Client: Which surface of the target does this binder cover? The target is RNA polymerase sigma factor sigM from Bacteroidota, possibly one domain of it, and the binder is an 87-residue minibinder.

Target: MNSTYKSDQFLAVVQANKGIIYKVANSYCKDAEDRKDLVQEIIVQLWKSFDNYNERFAYSTWIYKIALNVSISSFRRESRRKEVNGPITDSILFFEDQSEDGREEEISLLQKFIQELRELERALMLLYLDEKSYKEIAEIVGISETNVATKISRIKKILKQKFEQYNRG

Starting design: MSKEEYKKAVLEYLPIIVEAARKGNFDEKVLEIFSSLIELIEEYGNEKDKSYADMLRDVYEKVKSGNYSKSAYDLIVLISNMIKRDL

Predicted complex (target, then binder):
């Protein structure tokens, strides 16, 4: 007698979409060990919700939704725990002066600007750069398609201005 | 059961289950150890640990029915690593 086990289906889905899990976790958690814990939490939440997966949505959409919700919640907890005015390490400021001329510098700068976005806007840009449609983004984030379009347009304008100011300076 | 007794028991049982999965050989004694591990986690684990137990129980039923596969081994290893990180 052959039967379909949840664990077999789950593993297949997670393996096929693990890139999404790591991409999202990487965006919201910089510490490597904490990021492993975040990935683990995402996998647990995916398991808990797997029986309720709505086949109206693609697995990738479902995984994005859970990964983003878990990662943003974790990000908010960590931000509240860390003091903004913690001890200032010595007066020696460490600047990232590893910028190489050309394309690599522009990619690093884009990533920096995206990391400066609030957690919701960062999610919008992650999904947009991963070529999700505005309808898909709206479903994942839980806002209207019109709101998605407006917010993304505003973020793109801000990023363009930051790039132009940096290059002119 | 103390937290240290719990950790010791889990760390004793996990390698046995992983090795059985690697060999694809779950005899009655190993299945009893597998079931005991799941029950231990269910009784003394926190909410996250209970999710691991739920995953292990699904795999346990698959293995108990004689339905061995590479996916069962991969999942047991994944869960084992997650449990160890949380101990």
């Amino acid at each position: 007698m052959n039967s379909t086990y949840k664990s077999d289906q789950f593993l297949a889905v997670v393996q096929a979409n693990k890139g999404i899990i790591y991409k999202v976790a990487n965006s919201y958690c910089k510490d490597a060990e904490d990021r492993k814990d975040l990935v683990q939490e995402i996998i647990v939440q995916l398991w808990k919700s797997f029986d309720n997966y709505n086949e109206r949505f693609a697995y990738s959409t479902w995984i994005y939704k859970i990964a983003l919700n878990v990662s943003i919640s974790s990000f908010r907890r960590e931000s509240r725990r860390k003091e903004v005015n913690g001890p200032i390490t010595d007066s020696i400021l460490f600047f990232e002066d590893q910028s190489e001329d050309g394309r690599e510098e522009e990619i690093s700068l884009l990533q920096k600007f995206i990391q400066e976005l609030r957690e919701l806007e960062r999610a919008l840009m992650l999904l947009y750069l991963d070529e999700k449609s505005y309808k898909e983004i709206a479903e994942i984030v839980g806002i209207s398609e019109t709101n998605v379009a407006t917010k993304i347009s505003r973020i793109k304008k801000i990023l363009k201005q930051k790039f132009e100011q940096y290059n002119r300076g | 059961m103390s937290k240290e007794e719990y950790k010791k028991a889990v760390l004793e049982y996990l390698p046995i289950i992983v090795e059985a999965a690697r060999k694809g050989n779950f005899d009655e004694k190993v299945l009893e150890i597998f079931s005991s591990l799941i029950e231990l986690i269910e009784e003394y684990g926190n909410e996250k640990d209970k999710s691991y137990a739920d995953m292990l129980r699904d795999v346990y039923e698959k293995v108990k029915s004689g339905n061995y596969s590479k996916s069962a081994y991969d999942l047991i290893v994944l869960i084992s690593n997650m449990i160890k990180r949380d101990l």

Consultant: The binder's helices 3 and 4 cover two mostly helical stretches of the target. One lies near the N-terminus, around Y5, S7 and D8. The other runs from charged E33, K36 and D37, past Q40, to hydrophobic I43, V44 and W47. Every structure here, and every gain, loss or tie, is a computed estimate rather than a measurement.

Client: Taking the starting binder as the working design, where does a variant with D58E and D86E stand?

Consultant: Far behind in predicted binding, with no reliable placement on the target. D58, in helix 3, hydrogen-bonds to the backbone and side chain of target S7; D86, in helix 4, bonds to target Q40. Glutamate keeps the charge but may overshoot these partners.

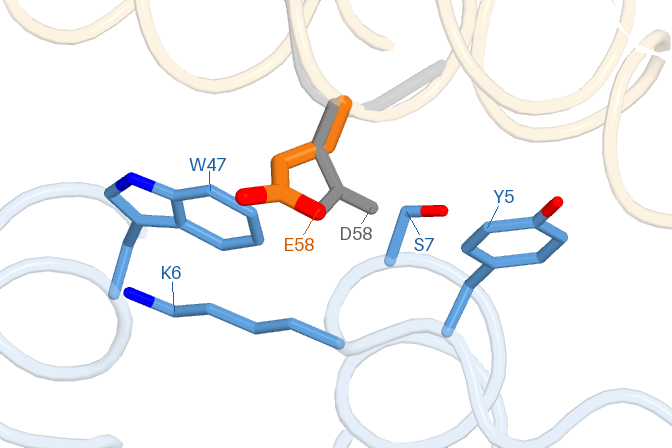
D58E near target Y5, K6, S7 and W47, with the old side chain gray, the new one orange and target residues blue. Dashes in these pictures mark polar contacts in a single prediction; the text follows the consensus of the predictions, so the two can differ.

Client: Do M55Q and E61K reduce affinity?

Consultant: Yes, predicted affinity drops sharply, and the pose becomes uncertain. In helix 3, M55 rests against target W47, while E61 only grazes target Y5. Polar glutamine may suit the indole ring less well, though the charge reversal could also contribute.

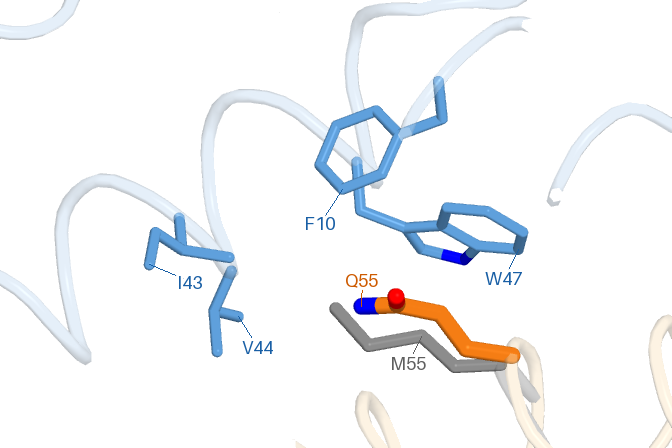
M55Q, overlaid on the earlier pose, near target F10, I43, V44 and W47.

Client: What's the verdict on K62R with D74N?

Consultant: Unfavorable: weaker predicted binding, without a dependable pose. K62, in helix 3, lies against target Y5 and forms a salt bridge with target D8. Bulkier arginine may fit differently, but D74N also removes a charge near target L11.

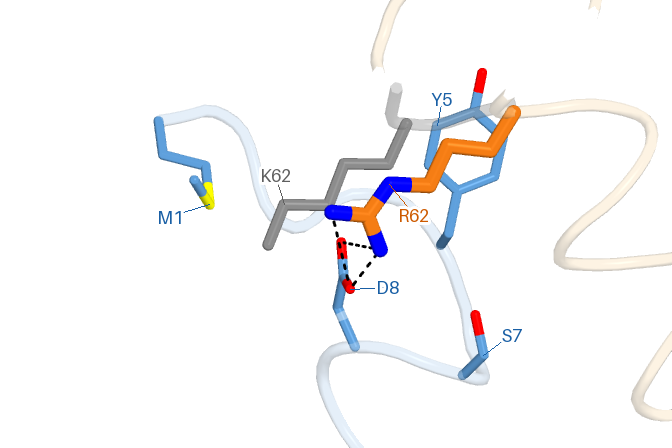
K62R near target M1, Y5, S7 and D8.

Client: Is the D58P, E61D and R85I variant a weaker or stronger partner?

Consultant: Much weaker, the prediction suggests, and its position is unresolved. Proline removes the side chain that bonds to target S7 and may distort helix 3. Isoleucine cannot make the salt bridges from R85, in helix 4, to target E33 and D37. Their separate costs are unknown.

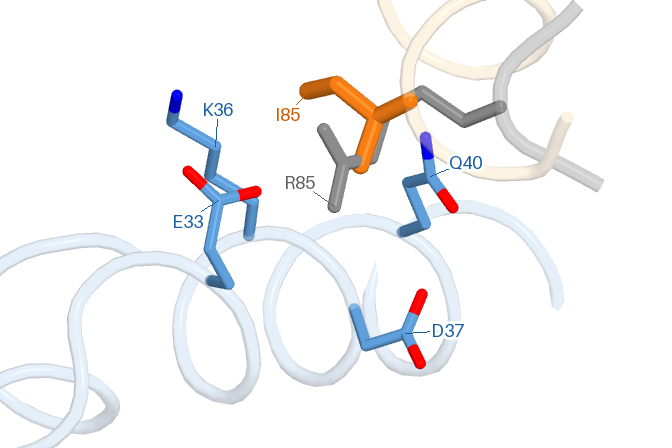
R85I near target E33, K36, D37 and Q40.

Client: What's your best estimate for K48R, M55E and E61K?

Consultant: They greatly weaken binding, by this estimate, leaving no trustworthy pose. The binder's K48, in helix 3, only brushes target V44. Charged glutamate beside target W47 is a plausible culprit, although E61K again accompanies the loss of methionine.

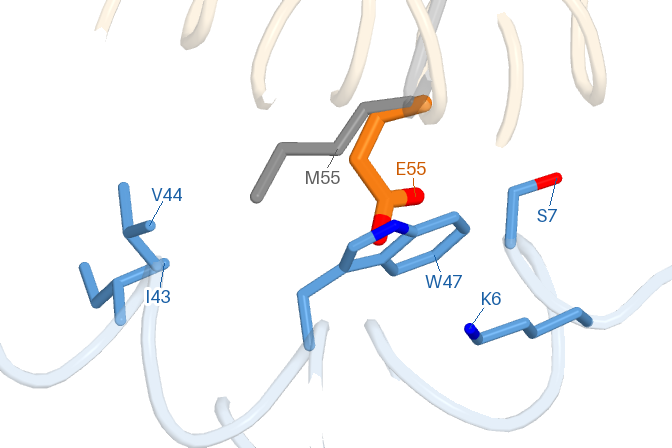
M55E, overlaid on the earlier pose, near target K6, S7, I43, V44 and W47.

Client: Where does S51T with Y52L stand?

Consultant: Ahead in predicted binding, so it becomes the working design. In helix 3, S51 scarcely reaches the target's V44, W47 and K48, whereas T51 packs against them all. The binder's K48 also settles against target V44. Threonine's extra methyl plausibly outweighs a loss next door, where L52 gives up tyrosine's bond to target Q40 and most of its contact with V44.

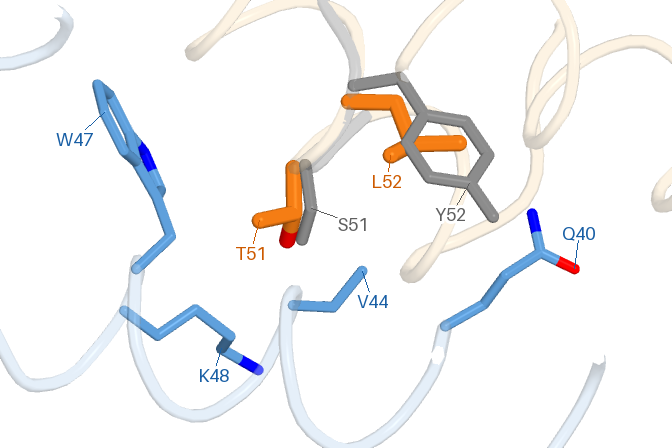
S51T and Y52L near target Q40, V44, W47 and K48.

Client: Do K48I and M55F reduce affinity?

Consultant: Yes, computed affinity falls steeply, and the docking is doubtful. The binder's K48 and M55 lie against target V44 and W47, respectively. Both replacements are hydrophobic, so perhaps these spots need flexible chains rather than branches or rings.

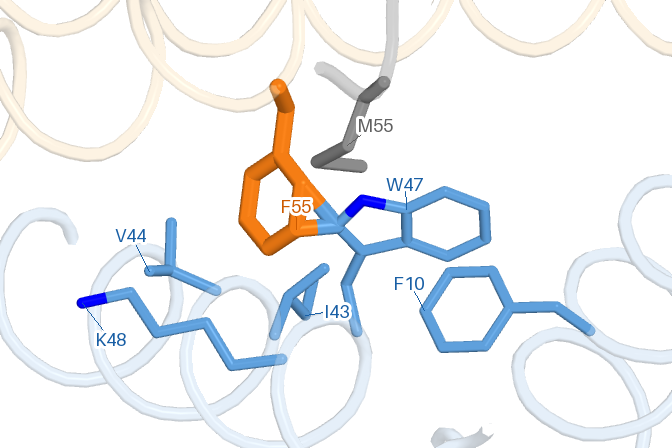
M55F near target F10, I43, V44, W47 and K48.

Client: What's the verdict on L52Y, K62R and L78E?

Consultant: Unfavorable: the model predicts weaker binding. Y52 regains target Q40 and V44, and R62 keeps the bridge to target D8 while adding a bond to S7. But E78, in helix 4, loses leucine's light touch on target I43, and binder D58 loses target K6. Those losses may outweigh the gains.

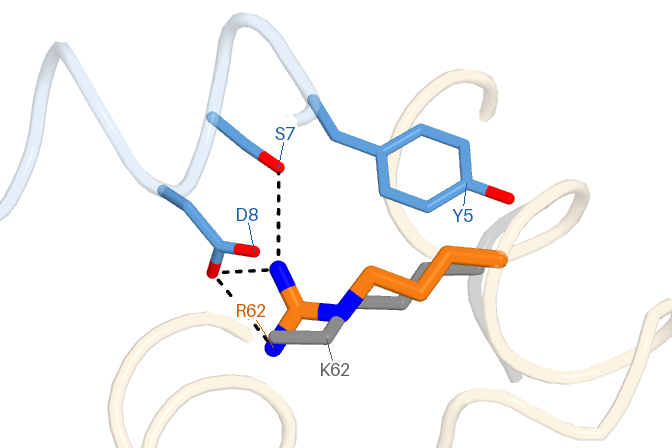
K62R near target Y5, S7 and D8.

Client: Do K48W, E61Y and L78D make a weaker or stronger partner?

Consultant: Far weaker, as modelled, with no settled pose. Tryptophan may crowd target V44, tyrosine adds bulk near target Y5, and aspartate puts charge near hydrophobic target I43. Any could be responsible.

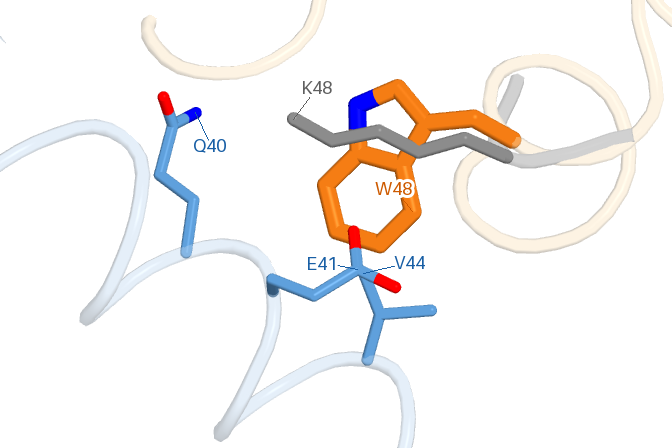
K48W, overlaid on the earlier pose, near target Q40, E41 and V44.

Client: What's your estimate for T51G with D54N?

Consultant: A large predicted weakening, and an unreliable pose. Glycine removes the side chain nestled against target V44, W47 and K48, and may loosen the helix. Neutral asparagine may also weaken the hydrogen bond that D54, a turn further along, makes to target W47.

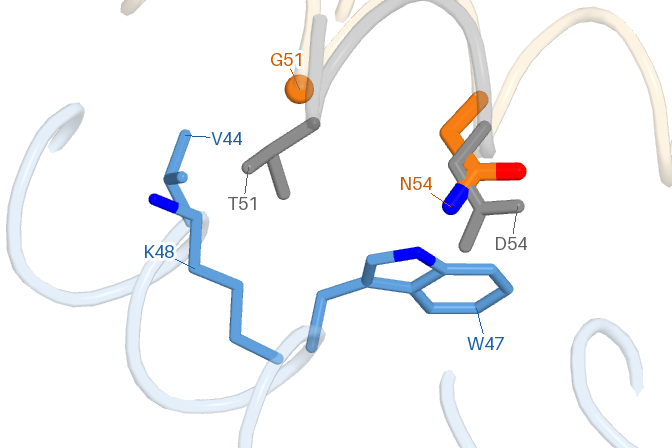
T51G and D54N near target V44, W47 and K48.

Client: Where do L52G, D58R and R85H leave us?

Consultant: Far behind in the predictions, with no credible placement. D58 bonds to the backbone of target K6 and S7, where a long, positive arginine probably fits poorly. Histidine is unlikely to keep R85's bridges to target E33 and D37, and glycine may destabilize helix 3.

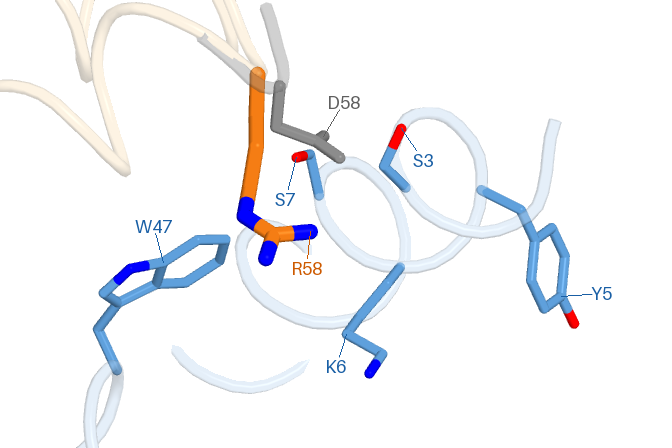
D58R near target S3, Y5, K6, S7 and W47.

Client: Do K48R and N81D reduce affinity?

Consultant: No, predicted affinity increases, and both enter the working design. R48 packs against target V44 as lysine does. In helix 4, D81 turns a glancing contact with target Q40 into a hydrogen bond. That may explain the gain, despite binder L75 losing target L11 and R85 losing its backbone bond to target E33.

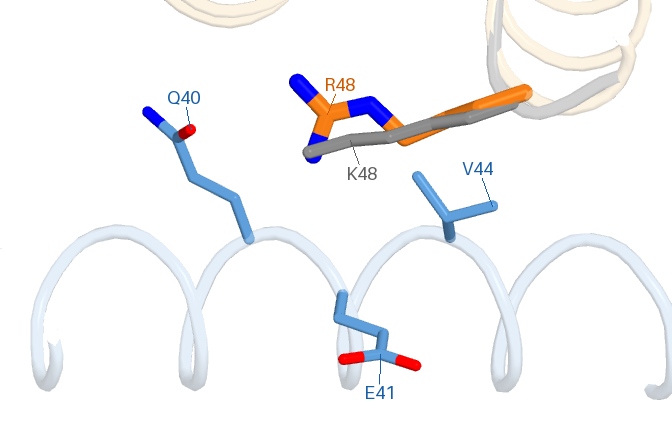
K48R near target Q40, E41 and V44.

Client: What's the verdict on L52I, V59I and L75H?

Consultant: Unfavorable: weaker computed binding. Both isoleucines stay at the interface's margin. H75, in helix 4, keeps target S7 and reaches L11, and binder R48 gains a bridge to target E41. However, binder D81 loses target Q40 and L78 loses I43. These mixed changes offer no clear explanation.

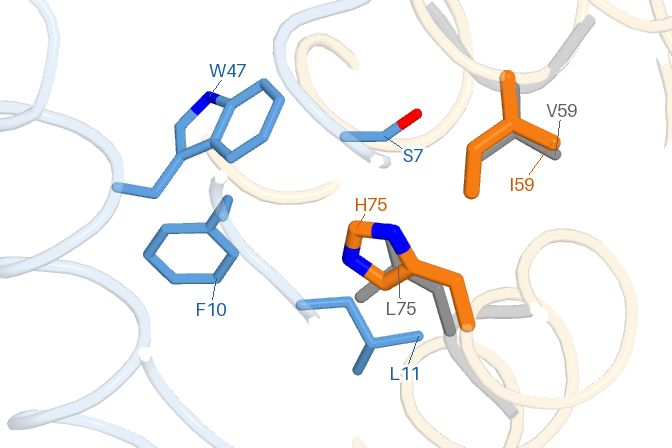
L75H and V59I near target S7, F10, L11 and W47.

Client: Is the R48K, V59N and S65M variant weaker or stronger?

Consultant: Much weaker by prediction, with its pose in doubt. Lysine at 48 is tolerated in earlier designs, so suspicion falls more on the others. Asparagine replaces a hydrophobic valine near target S7, and methionine lacks the hydroxyl that S65, in helix 3, uses to bond to target Y5.

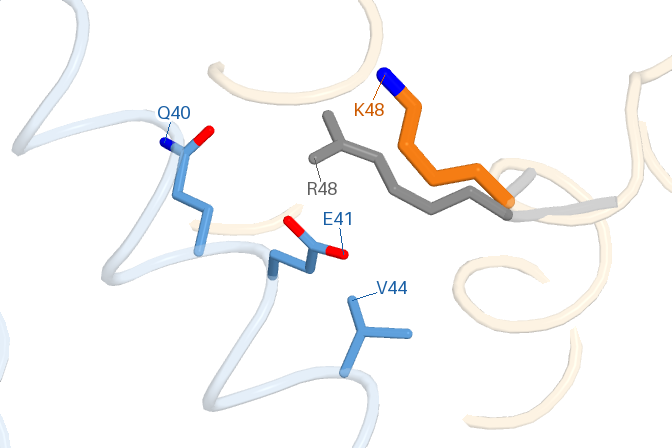
R48K, overlaid on the earlier pose, near target Q40, E41 and V44.

Client: What's your estimate for V59G with S65Y?

Consultant: Binding weakens greatly, by this estimate. Neither new residue holds a steady target contact, so the bond to target Y5 disappears. Binder D58 also loses target Y5 and K6. Despite new contacts elsewhere, the grip on the target's N-terminal stretch seems to loosen.

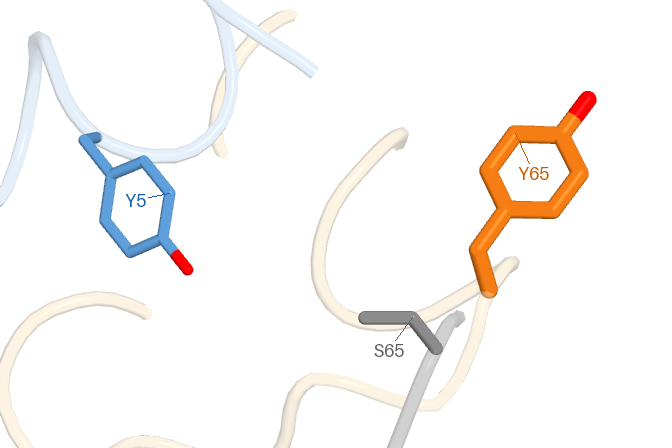
S65Y near target Y5.

Client: Where does the variant with L52Y, L75F and R85F stand?

Consultant: Ahead in predicted binding, making it the working design. Y52 recovers its bond to target Q40 and its packing on V44. Where L75 packs only against target S7, F75 also reaches hydrophobic F10, L11 and W47. F85 trades salt bridges for packing along target E33, K36, D37 and Q40, removing a positive charge beside K36. Binder R48 now bridges to target D37 and E41, though D81 loses its Q40 bond. Broader packing plausibly helps, but no single replacement can take the credit.

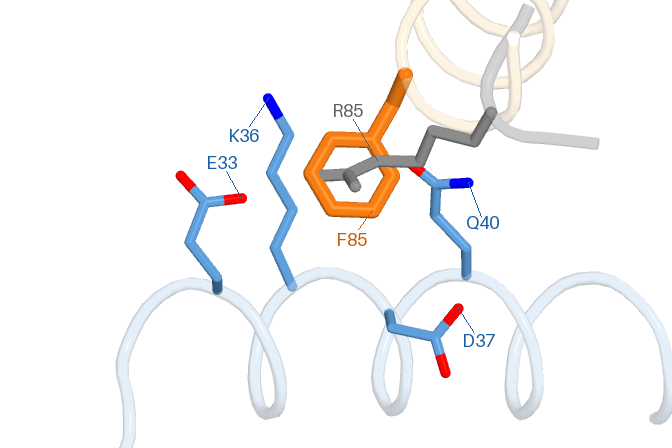
R85F near target E33, K36, D37 and Q40.

Client: Which design is best overall?

Consultant: That last one, predicted to bind far better than the start, with a confidently modelled interface. It carries K48R, S51T, L75F, N81D and R85F, with tyrosine restored at 52.

Final design: MSKEEYKKAVLEYLPIIVEAARKGNFDEKVLEIFSSLIELIEEYGNERDKTYADMLRDVYEKVKSGNYSKSAYDFIVLISDMIKFDL

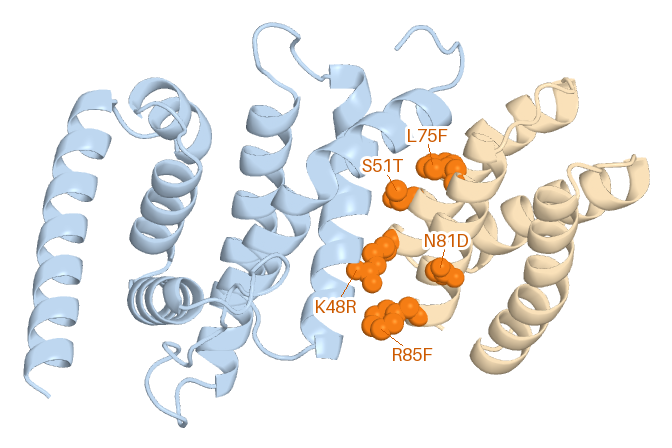
The final complex, with the target pale blue, the binder pale orange and side chains differing from the start as orange spheres.

Client: So what does this target want from a binder?

Consultant: The predictions favor close packing around target V44 and W47, supplied by binder T51, flexible M55 and aromatic F75, with D54 bonding to W47. Along the target's N-terminal stretch, they favor keeping D58 for K6 and S7, K62 and S71 for D8, and small, polar S65 for Y5. Target Q40 takes hydrogen bonds from binder Y52, D86 and the M82 backbone. Beside it, the target's acidic patch suits a long, positive residue at binder 48 and accepts a flat ring at 85.

They disfavor variants that replace M55 or D58, put acids at 78, or introduce glycine or proline into helix 3. Because the replacements always come in groups, each of these preferences remains an inference.